# Reading an antibody interface on a TusA family sulfurtransferase

The surface this antibody Fv covers is a strand, a neighbouring helix and their adjoining loops on a TusA family sulfurtransferase from Tahibacter. All structures and outcomes here are computed predictions, and none comes from an assay.

Target sequence: MSVRGEDYDILVDARGLVCPQPLRLLRGALRHAQPGATICLVADDPHALIDVTAHCQRVGHGLIGEETQGTALRLLIRKRSD

Starting design: VH: QVQLQESGPGLVKPSETLSLTCTVSGGSTSSYGWSWVRQPPGKGLEWIGYISDNRIRAYNPSLKSRLTISVDMSKSQFSLTLSSATAADTAVYYCAREDEESDPGPEDYWGQGTLVTVSS VL: DIVMTQSPLSLPVTPGEPASISCRSSQSVLDDEGLNYTAWYLQKPGQSPQLLIYLASKQESGVPDRFSGSGSGTDFTLKISRVEAEDVGVYYCMQNRYFPYTFGQGTRLEIK

Structure prediction before any mutation:
């Protein structure tokens, strides 16, 4: 799954940050995202995938894309519709 | 006292890239968000995009396929590029600051603005 | 995108009289904590926009007390208790609850 700049409305660059900071940044961006908006999270902490997956399942957001580029993980999240 | 100043070429040819830089002086760049807003001559304000601490970038969906926003913290500068310029991109471009540490507030300091004309 | 609709679009006022501008959002800008993410700006002739009111009702530092904001959810009002000559310009409401942030069309305030 490729994640490109055109595939998201908000970019969250959490490279260099460790748990729990990548999820904390993502939650901040989600507060300002409209329902259905797409957010790309870039992280190099492997725990970020676990944290984001759990959060999306708990709240109802979609984890709709995942790609590894070098050491960075790029996740595409769609904010739930309501 | 913080001051923002836009700079860049005032004339851009159609299909070329519009590029602007905002230089921030008189204050810290950390803990703030930075926005670009434009205003076509005689018309209203349109928010272009936002960047916070080189971590969060948000784009107006109408522009996002052509838009890049970046920050250079060491130079206290943030930049805008808009590729494939058309006459519809002719506007006064403003850079502005958003304070993220106080009560959530909108852009509270604005540059003077710079006119960019897209014309042959 | 949240559409911000201002009324009136043109507002001639006699100096010393009150003025009122309304702004309606197409969606609520109220968050779970009771904050309304609406701001009011004044753009004086030839100048950049100047923030007057944020969070619907909070006055920005240095803004005269004659400016006040009110409203909640989708309906917001800016009031000027006594208009002065220096208040001439275009007033914009704006929402910053959701990206993209959006402005109203503007209200041109003029002295009769």

H: and L: mark the binder's heavy and light chains, and residues without a prefix belong to the target. Numbering is sequential along each chain, not by an antibody scheme.

At the start, CDR-H2 pairs its backbone with D9, L11 and D13, while CDR-L3 meets the end of the helix and the following loop, R31 to Q34. Each variant is compared with the incumbent, the best design so far.

## 1. L:N96Y

Is L:N96Y expected to increase affinity for the target?

Result: No change is expected. In CDR-L3, the asparagine only grazes H32, while the tyrosine hydrogen-bonds to it through its own backbone. That bond needs no aromatic ring and brings no evident benefit, so the starting design stays.

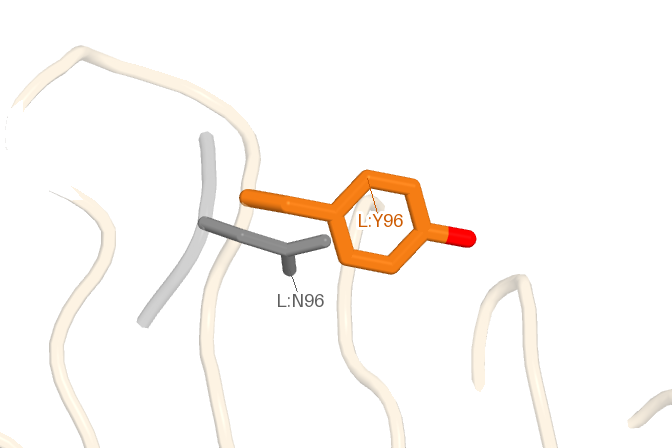
L:N96Y has no target residue close enough to draw; close-ups show the old side chain gray, the new one orange and target residues blue. Throughout, dashed lines are the polar contacts of just the one model drawn; the text follows the consensus of the predictions, so the two can differ.

## 2. L:Y98T

Would L:Y98T make a stronger or a weaker candidate for binding?

Result: Weaker, the model suggests. This CDR-L3 tyrosine lies against H32, A33 and Q34, whereas threonine reaches only Q34. The short side chain probably cannot cover the surface that a broad ring does, and the tyrosine stays.

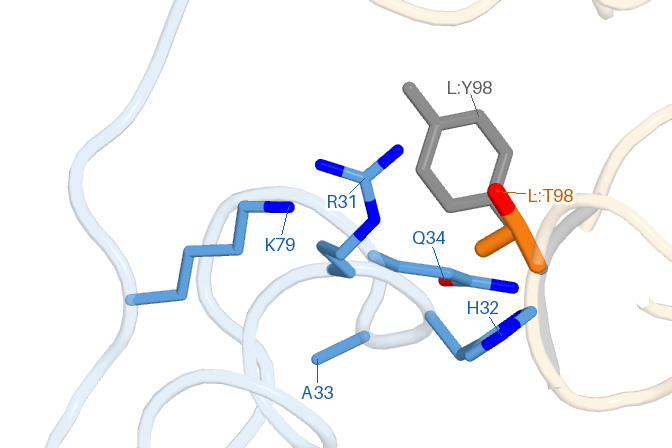
L:Y98T with target R31, H32, A33, Q34 and K79.

## 3. H:P106A

Would H:P106A be a gain or a loss for binding?

Result: Neither, as predicted. Proline and alanine both lack lasting target contact at this CDR-H3 position. The loop seems not to need proline's rigidity here, and the incumbent stands.

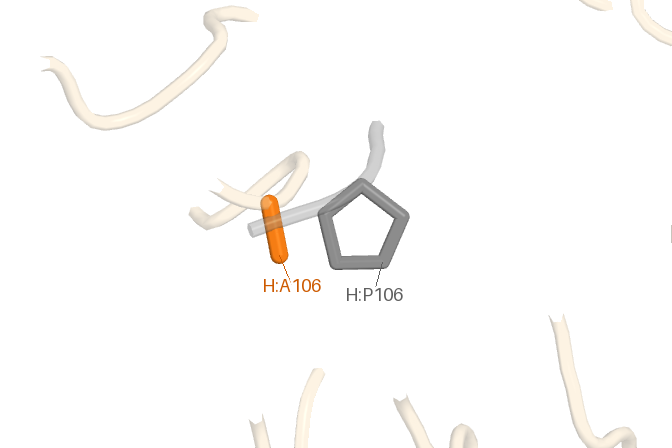
H:P106A, with no target residue near enough to draw.

## 4. H:G33S

Does H:G33S improve or worsen binding?

Result: It improves predicted binding and is carried forward. Neither residue at this CDR-H1 position holds a target contact, so contacts do not explain the gain. Serine allows fewer backbone conformations than glycine and may steady the binder's own structure.

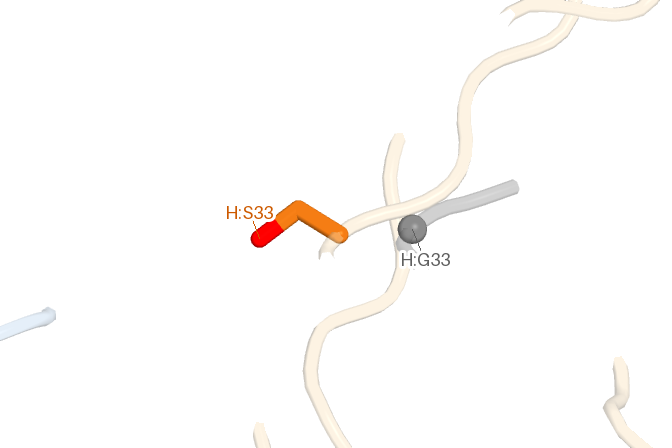
H:G33S, with no target residue in drawing range.

## 5. L:R97S

Would L:R97S bind less well than the incumbent, which now carries H:G33S?

Result: No, it is predicted to bind about as well. The CDR-L3 arginine hydrogen-bonds to the backbone of R31, and its own backbone bonds to H32. Serine merely brushes both, but a salt bridge appears between L:D32 and K79 and may compensate. The arginine stays.

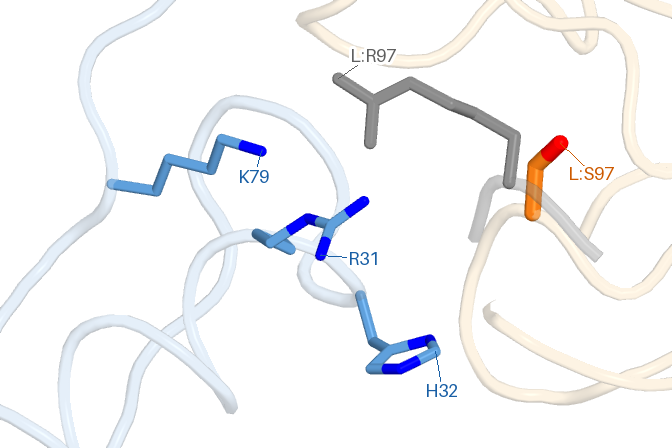
L:R97S with target R31, H32 and K79.

## 6. L:Y101L

What is the best estimate: does L:Y101L strengthen, weaken or preserve binding?

Result: Preserves it, by this computed estimate. Leucine gives up the CDR-L3 tyrosine's faint contact with H32, while elsewhere H:Y59 settles against Y8 and H:K64 against D9. The ring seems to contribute little, and the incumbent is unchanged.

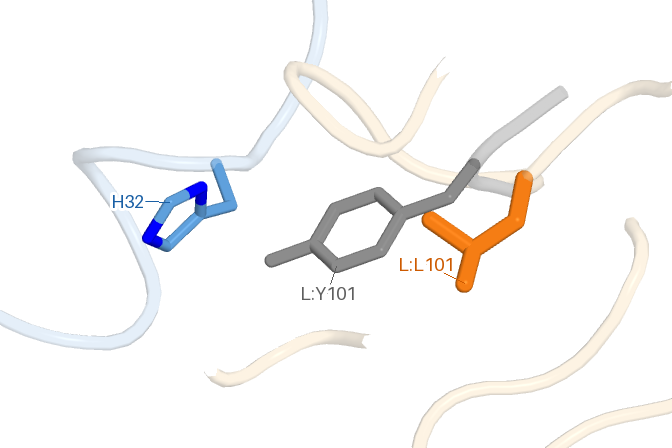
L:Y101L with target H32.

## 7. H:P104K

Is H:P104K expected to raise affinity?

Result: No change is expected. Neither proline nor lysine keeps a steady hold on the target from this CDR-H3 position. The added positive charge finds no partner there, and the proline stays.

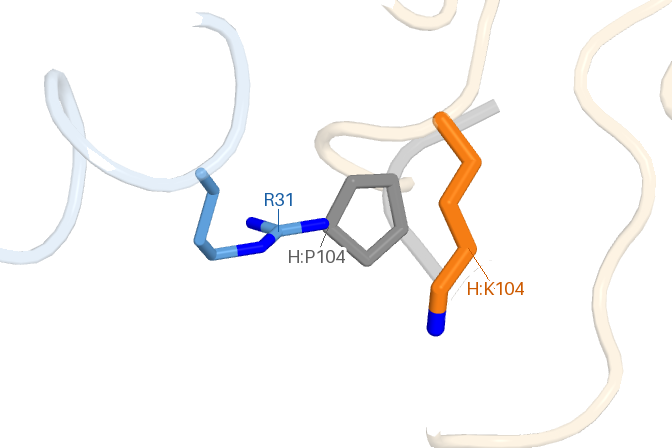
H:P104K with target R31.

## 8. L:Y37W

Would L:Y37W be a stronger or a weaker candidate?

Result: Neither; it seems equivalent in the model. The CDR-L1 tyrosine has no lasting target contact, while the larger tryptophan reaches H32. An extra contact need not make a better design, and this mutation is left behind.

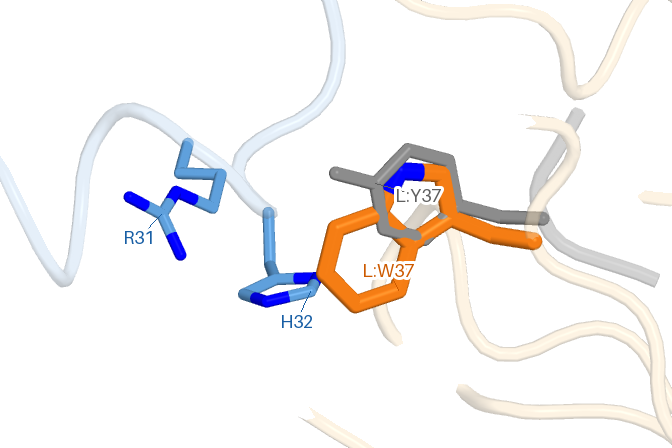
L:Y37W with target R31 and H32.

## 9. H:R55H

Would H:R55H be a gain or a loss?

Result: Neither is predicted. In CDR-H2, histidine keeps the arginine's backbone pairing with D13, its side-chain bond to the D13 backbone, and its contacts with L17 and L25. The bond to the R15 backbone disappears, as does the one from L:R97 to H32. The retained interactions probably matter more than arginine's charge, but the incumbent stands.

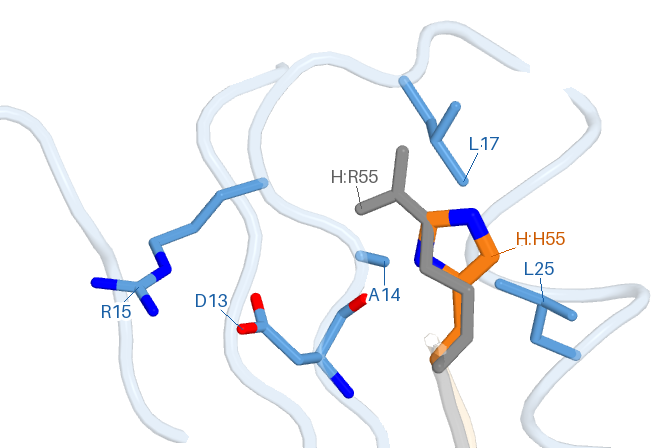
H:R55H with target D13, A14, R15, L17 and L25.

## 10. H:I56M

Does H:I56M improve or worsen binding?

Result: It worsens predicted binding. The CDR-H2 isoleucine rests on V12, whereas methionine contacts I10 and A29 instead. Elsewhere, H:Y59 gains contact with Y8 and L:R97 loses its bond to H32. Both side chains are hydrophobic, so shape is the likely issue: compact, branched isoleucine appears to fit better, and it stays.

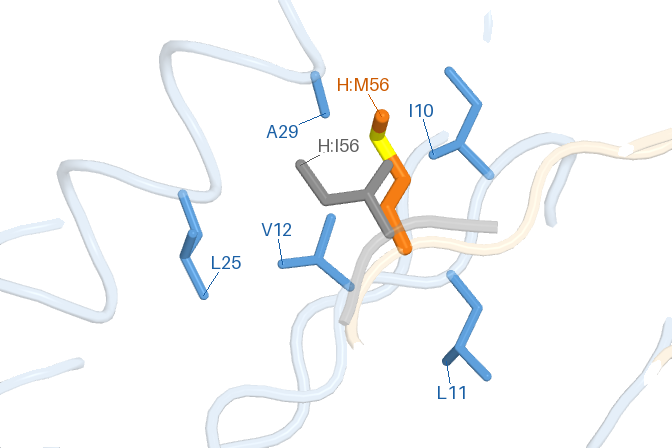
H:I56M with target I10, L11, V12, L25 and A29.

## 11. H:I56R

Would H:I56R bind less well than the incumbent?

Result: Yes, far less well, by prediction. The isoleucine's contact with V12 gives way to a complex that cannot be modelled reliably, so new contacts are unknown. A long, charged side chain plausibly suits this hydrophobic spot poorly, and the mutation is dropped.

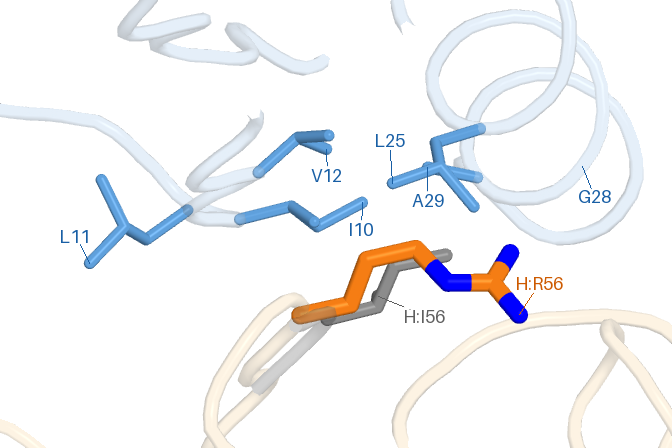
H:I56R with target I10, L11, V12, L25, G28 and A29.

## 12. L:Y98F

Does L:Y98F strengthen, weaken or preserve binding?

Result: Preserves it, according to the model. Phenylalanine covers H32, A33 and Q34 as tyrosine does, while H:Y59 picks up contact with Y8 and H:K64 with D9. Set beside the threonine variant, this suggests that the ring matters and the hydroxyl is dispensable. The incumbent keeps its tyrosine.

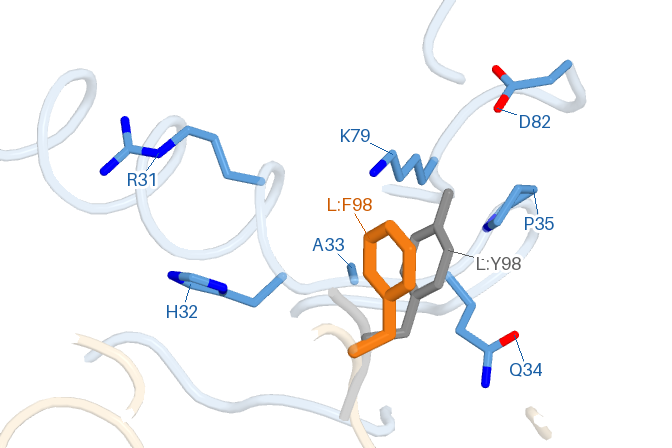
L:Y98F with target R31, H32, A33, Q34, P35, K79 and D82.

## 13. H:I56Y

Is H:I56Y expected to increase affinity?

Result: No; a large decrease is expected. With tyrosine replacing the isoleucine that sits on V12, no dependable binding arrangement emerges. Methionine, arginine and tyrosine all reach farther than isoleucine, which suggests limited room between the target's strand and helix. Isoleucine stays.

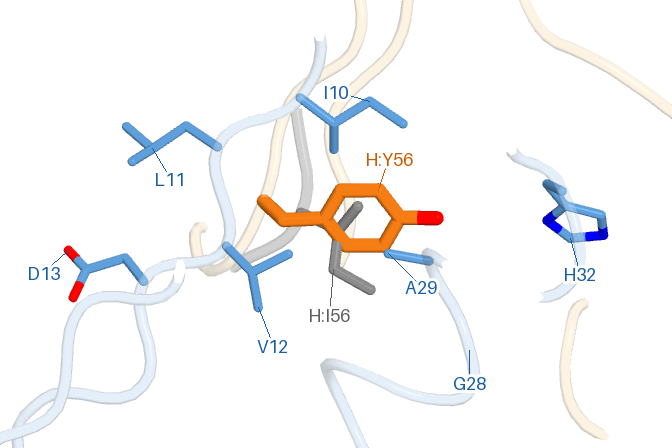
H:I56Y with target I10, L11, V12, D13, G28, A29 and H32.

## 14. H:R57T

Would H:R57T be a stronger or a weaker candidate?

Result: Stronger, it seems from the prediction, and it joins H:G33S in the incumbent. Both arginine and threonine pair their backbone with L11, so contacts alone do not explain the gain. Threonine's branched side chain favors an extended strand and may help hold CDR-H2 in the shape this pairing needs.

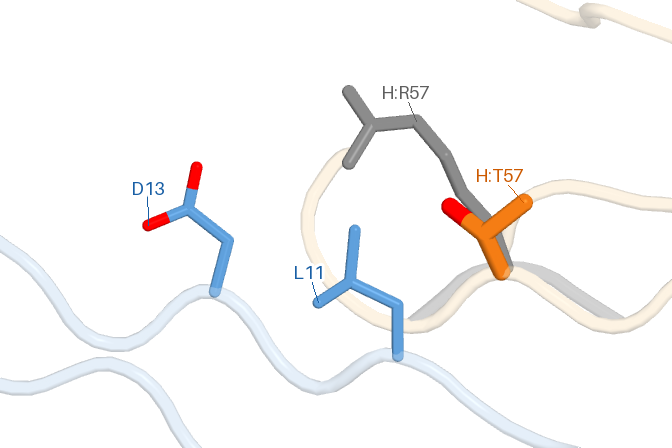
H:R57T with target L11 and D13.

## 15. H:D53S

Would H:D53S be a gain or a loss against the H:G33S/H:R57T incumbent?

Result: A predicted loss. Neither residue at this CDR-H2 position has steady target contact, though elsewhere L:Y98 loses touch with P35. The cause is unclear; the aspartate may support the loop's shape, and it is retained.

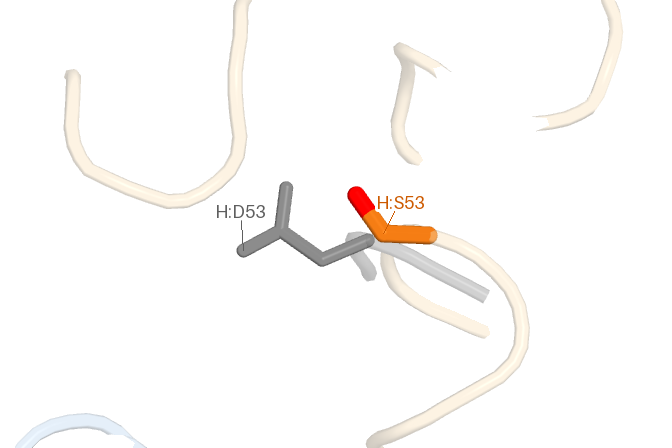
H:D53S, with no target residue close enough to show.

## 16. L:D31H

Does L:D31H improve or worsen binding?

Result: It worsens it in the model. The CDR-L1 aspartate makes no lasting target contact, while histidine lies against R31. Removing a negative charge near that arginine may cost more than the new contact returns, so the aspartate stays.

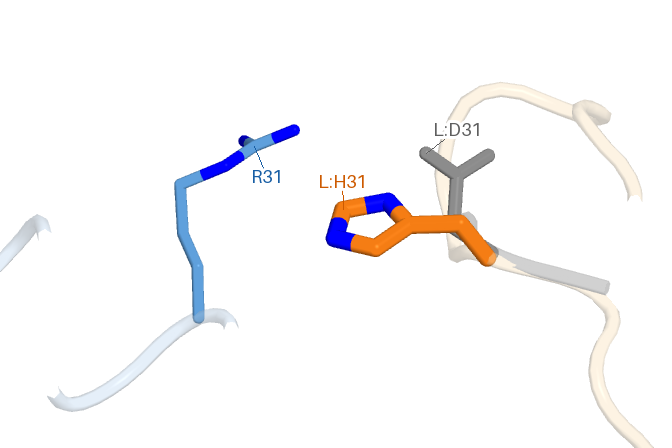
L:D31H with target R31.

## 17. H:P104S

Would H:P104S bind less well than the incumbent?

Result: No, about as well, by prediction. In the current incumbent, this CDR-H3 proline rests against H32, and serine lets that contact go. With lysine also neutral earlier, the position appears tolerant. The incumbent stands.

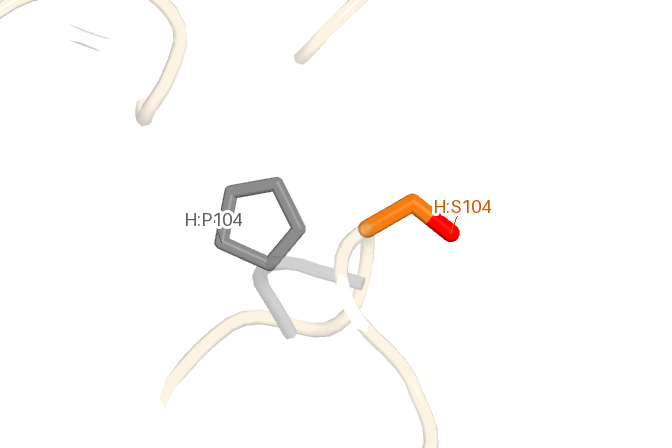
H:P104S, with the old binder laid onto the new pose and no target residue near enough to draw.

## 18. H:A58E

Does H:A58E strengthen, weaken or preserve binding?

Result: Weakens it greatly, by this computed estimate. The CDR-H2 alanine lightly touches D9 and I10, and with glutamate the model cannot settle on a trustworthy complex. A larger, acidic side chain may crowd the paired strands or repel D9. Alanine stays.

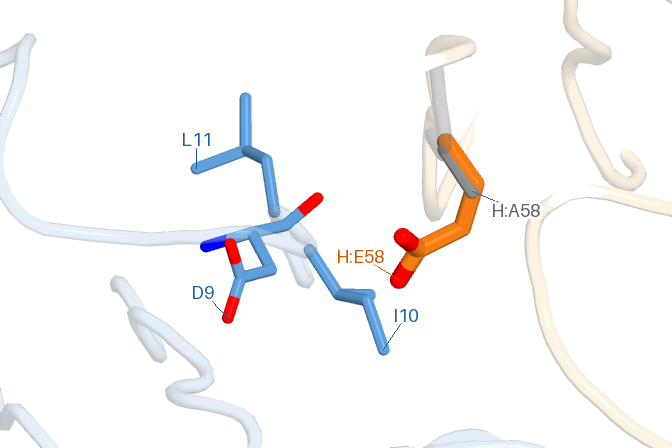
H:A58E, laid onto the earlier design's pose, with target D9, I10 and L11.

## What this target wants

The best design overall is H:G33S/H:R57T. Its predicted binding is far better than that of the starting design, and its interface is modelled with moderate confidence.

Final design: VH: QVQLQESGPGLVKPSETLSLTCTVSGGSTSSYSWSWVRQPPGKGLEWIGYISDNRITAYNPSLKSRLTISVDMSKSQFSLTLSSATAADTAVYYCAREDEESDPGPEDYWGQGTLVTVSS VL: DIVMTQSPLSLPVTPGEPASISCRSSQSVLDDEGLNYTAWYLQKPGQSPQLLIYLASKQESGVPDRFSGSGSGTDFTLKISRVEAEDVGVYYCMQNRYFPYTFGQGTRLEIK

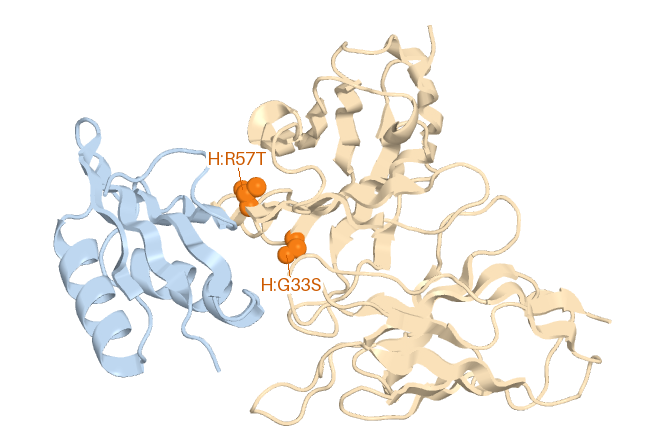
The final complex, with the target pale blue, the binder pale orange and the side chains that differ from the start as orange spheres.

Along the target's strand, the predictions favor backbone pairing from H:R55 to D13 and from H:T57 to L11. Threonine is preferred over arginine at H:57, while either arginine or histidine at H:55 can cover L17 and L25. Between them, H:I56 supplies a compact, branched hydrophobic side chain against V12 and A29. Nearby, the framework residue H:K64 bonds to the backbone of Y8.

At the end of the helix, the predictions favor an aromatic ring at L:98, where tyrosine finally covers A33, Q34 and P35. L:F99, never varied, contacts I10 and H32 and makes backbone bonds to H32 and Q34. L:R97 bonds to R31 and H32, and H:P104 touches H32, but both tolerate serine. The backbone of H:D103 adds a bond to R31.

Away from direct contact, the predictions favor serine over glycine at H:33 and keeping the aspartates at H:53 and L:31. They argue against shrinking L:98 to threonine and, most of all, against longer side chains at H:56 or glutamate in place of the small alanine at H:58.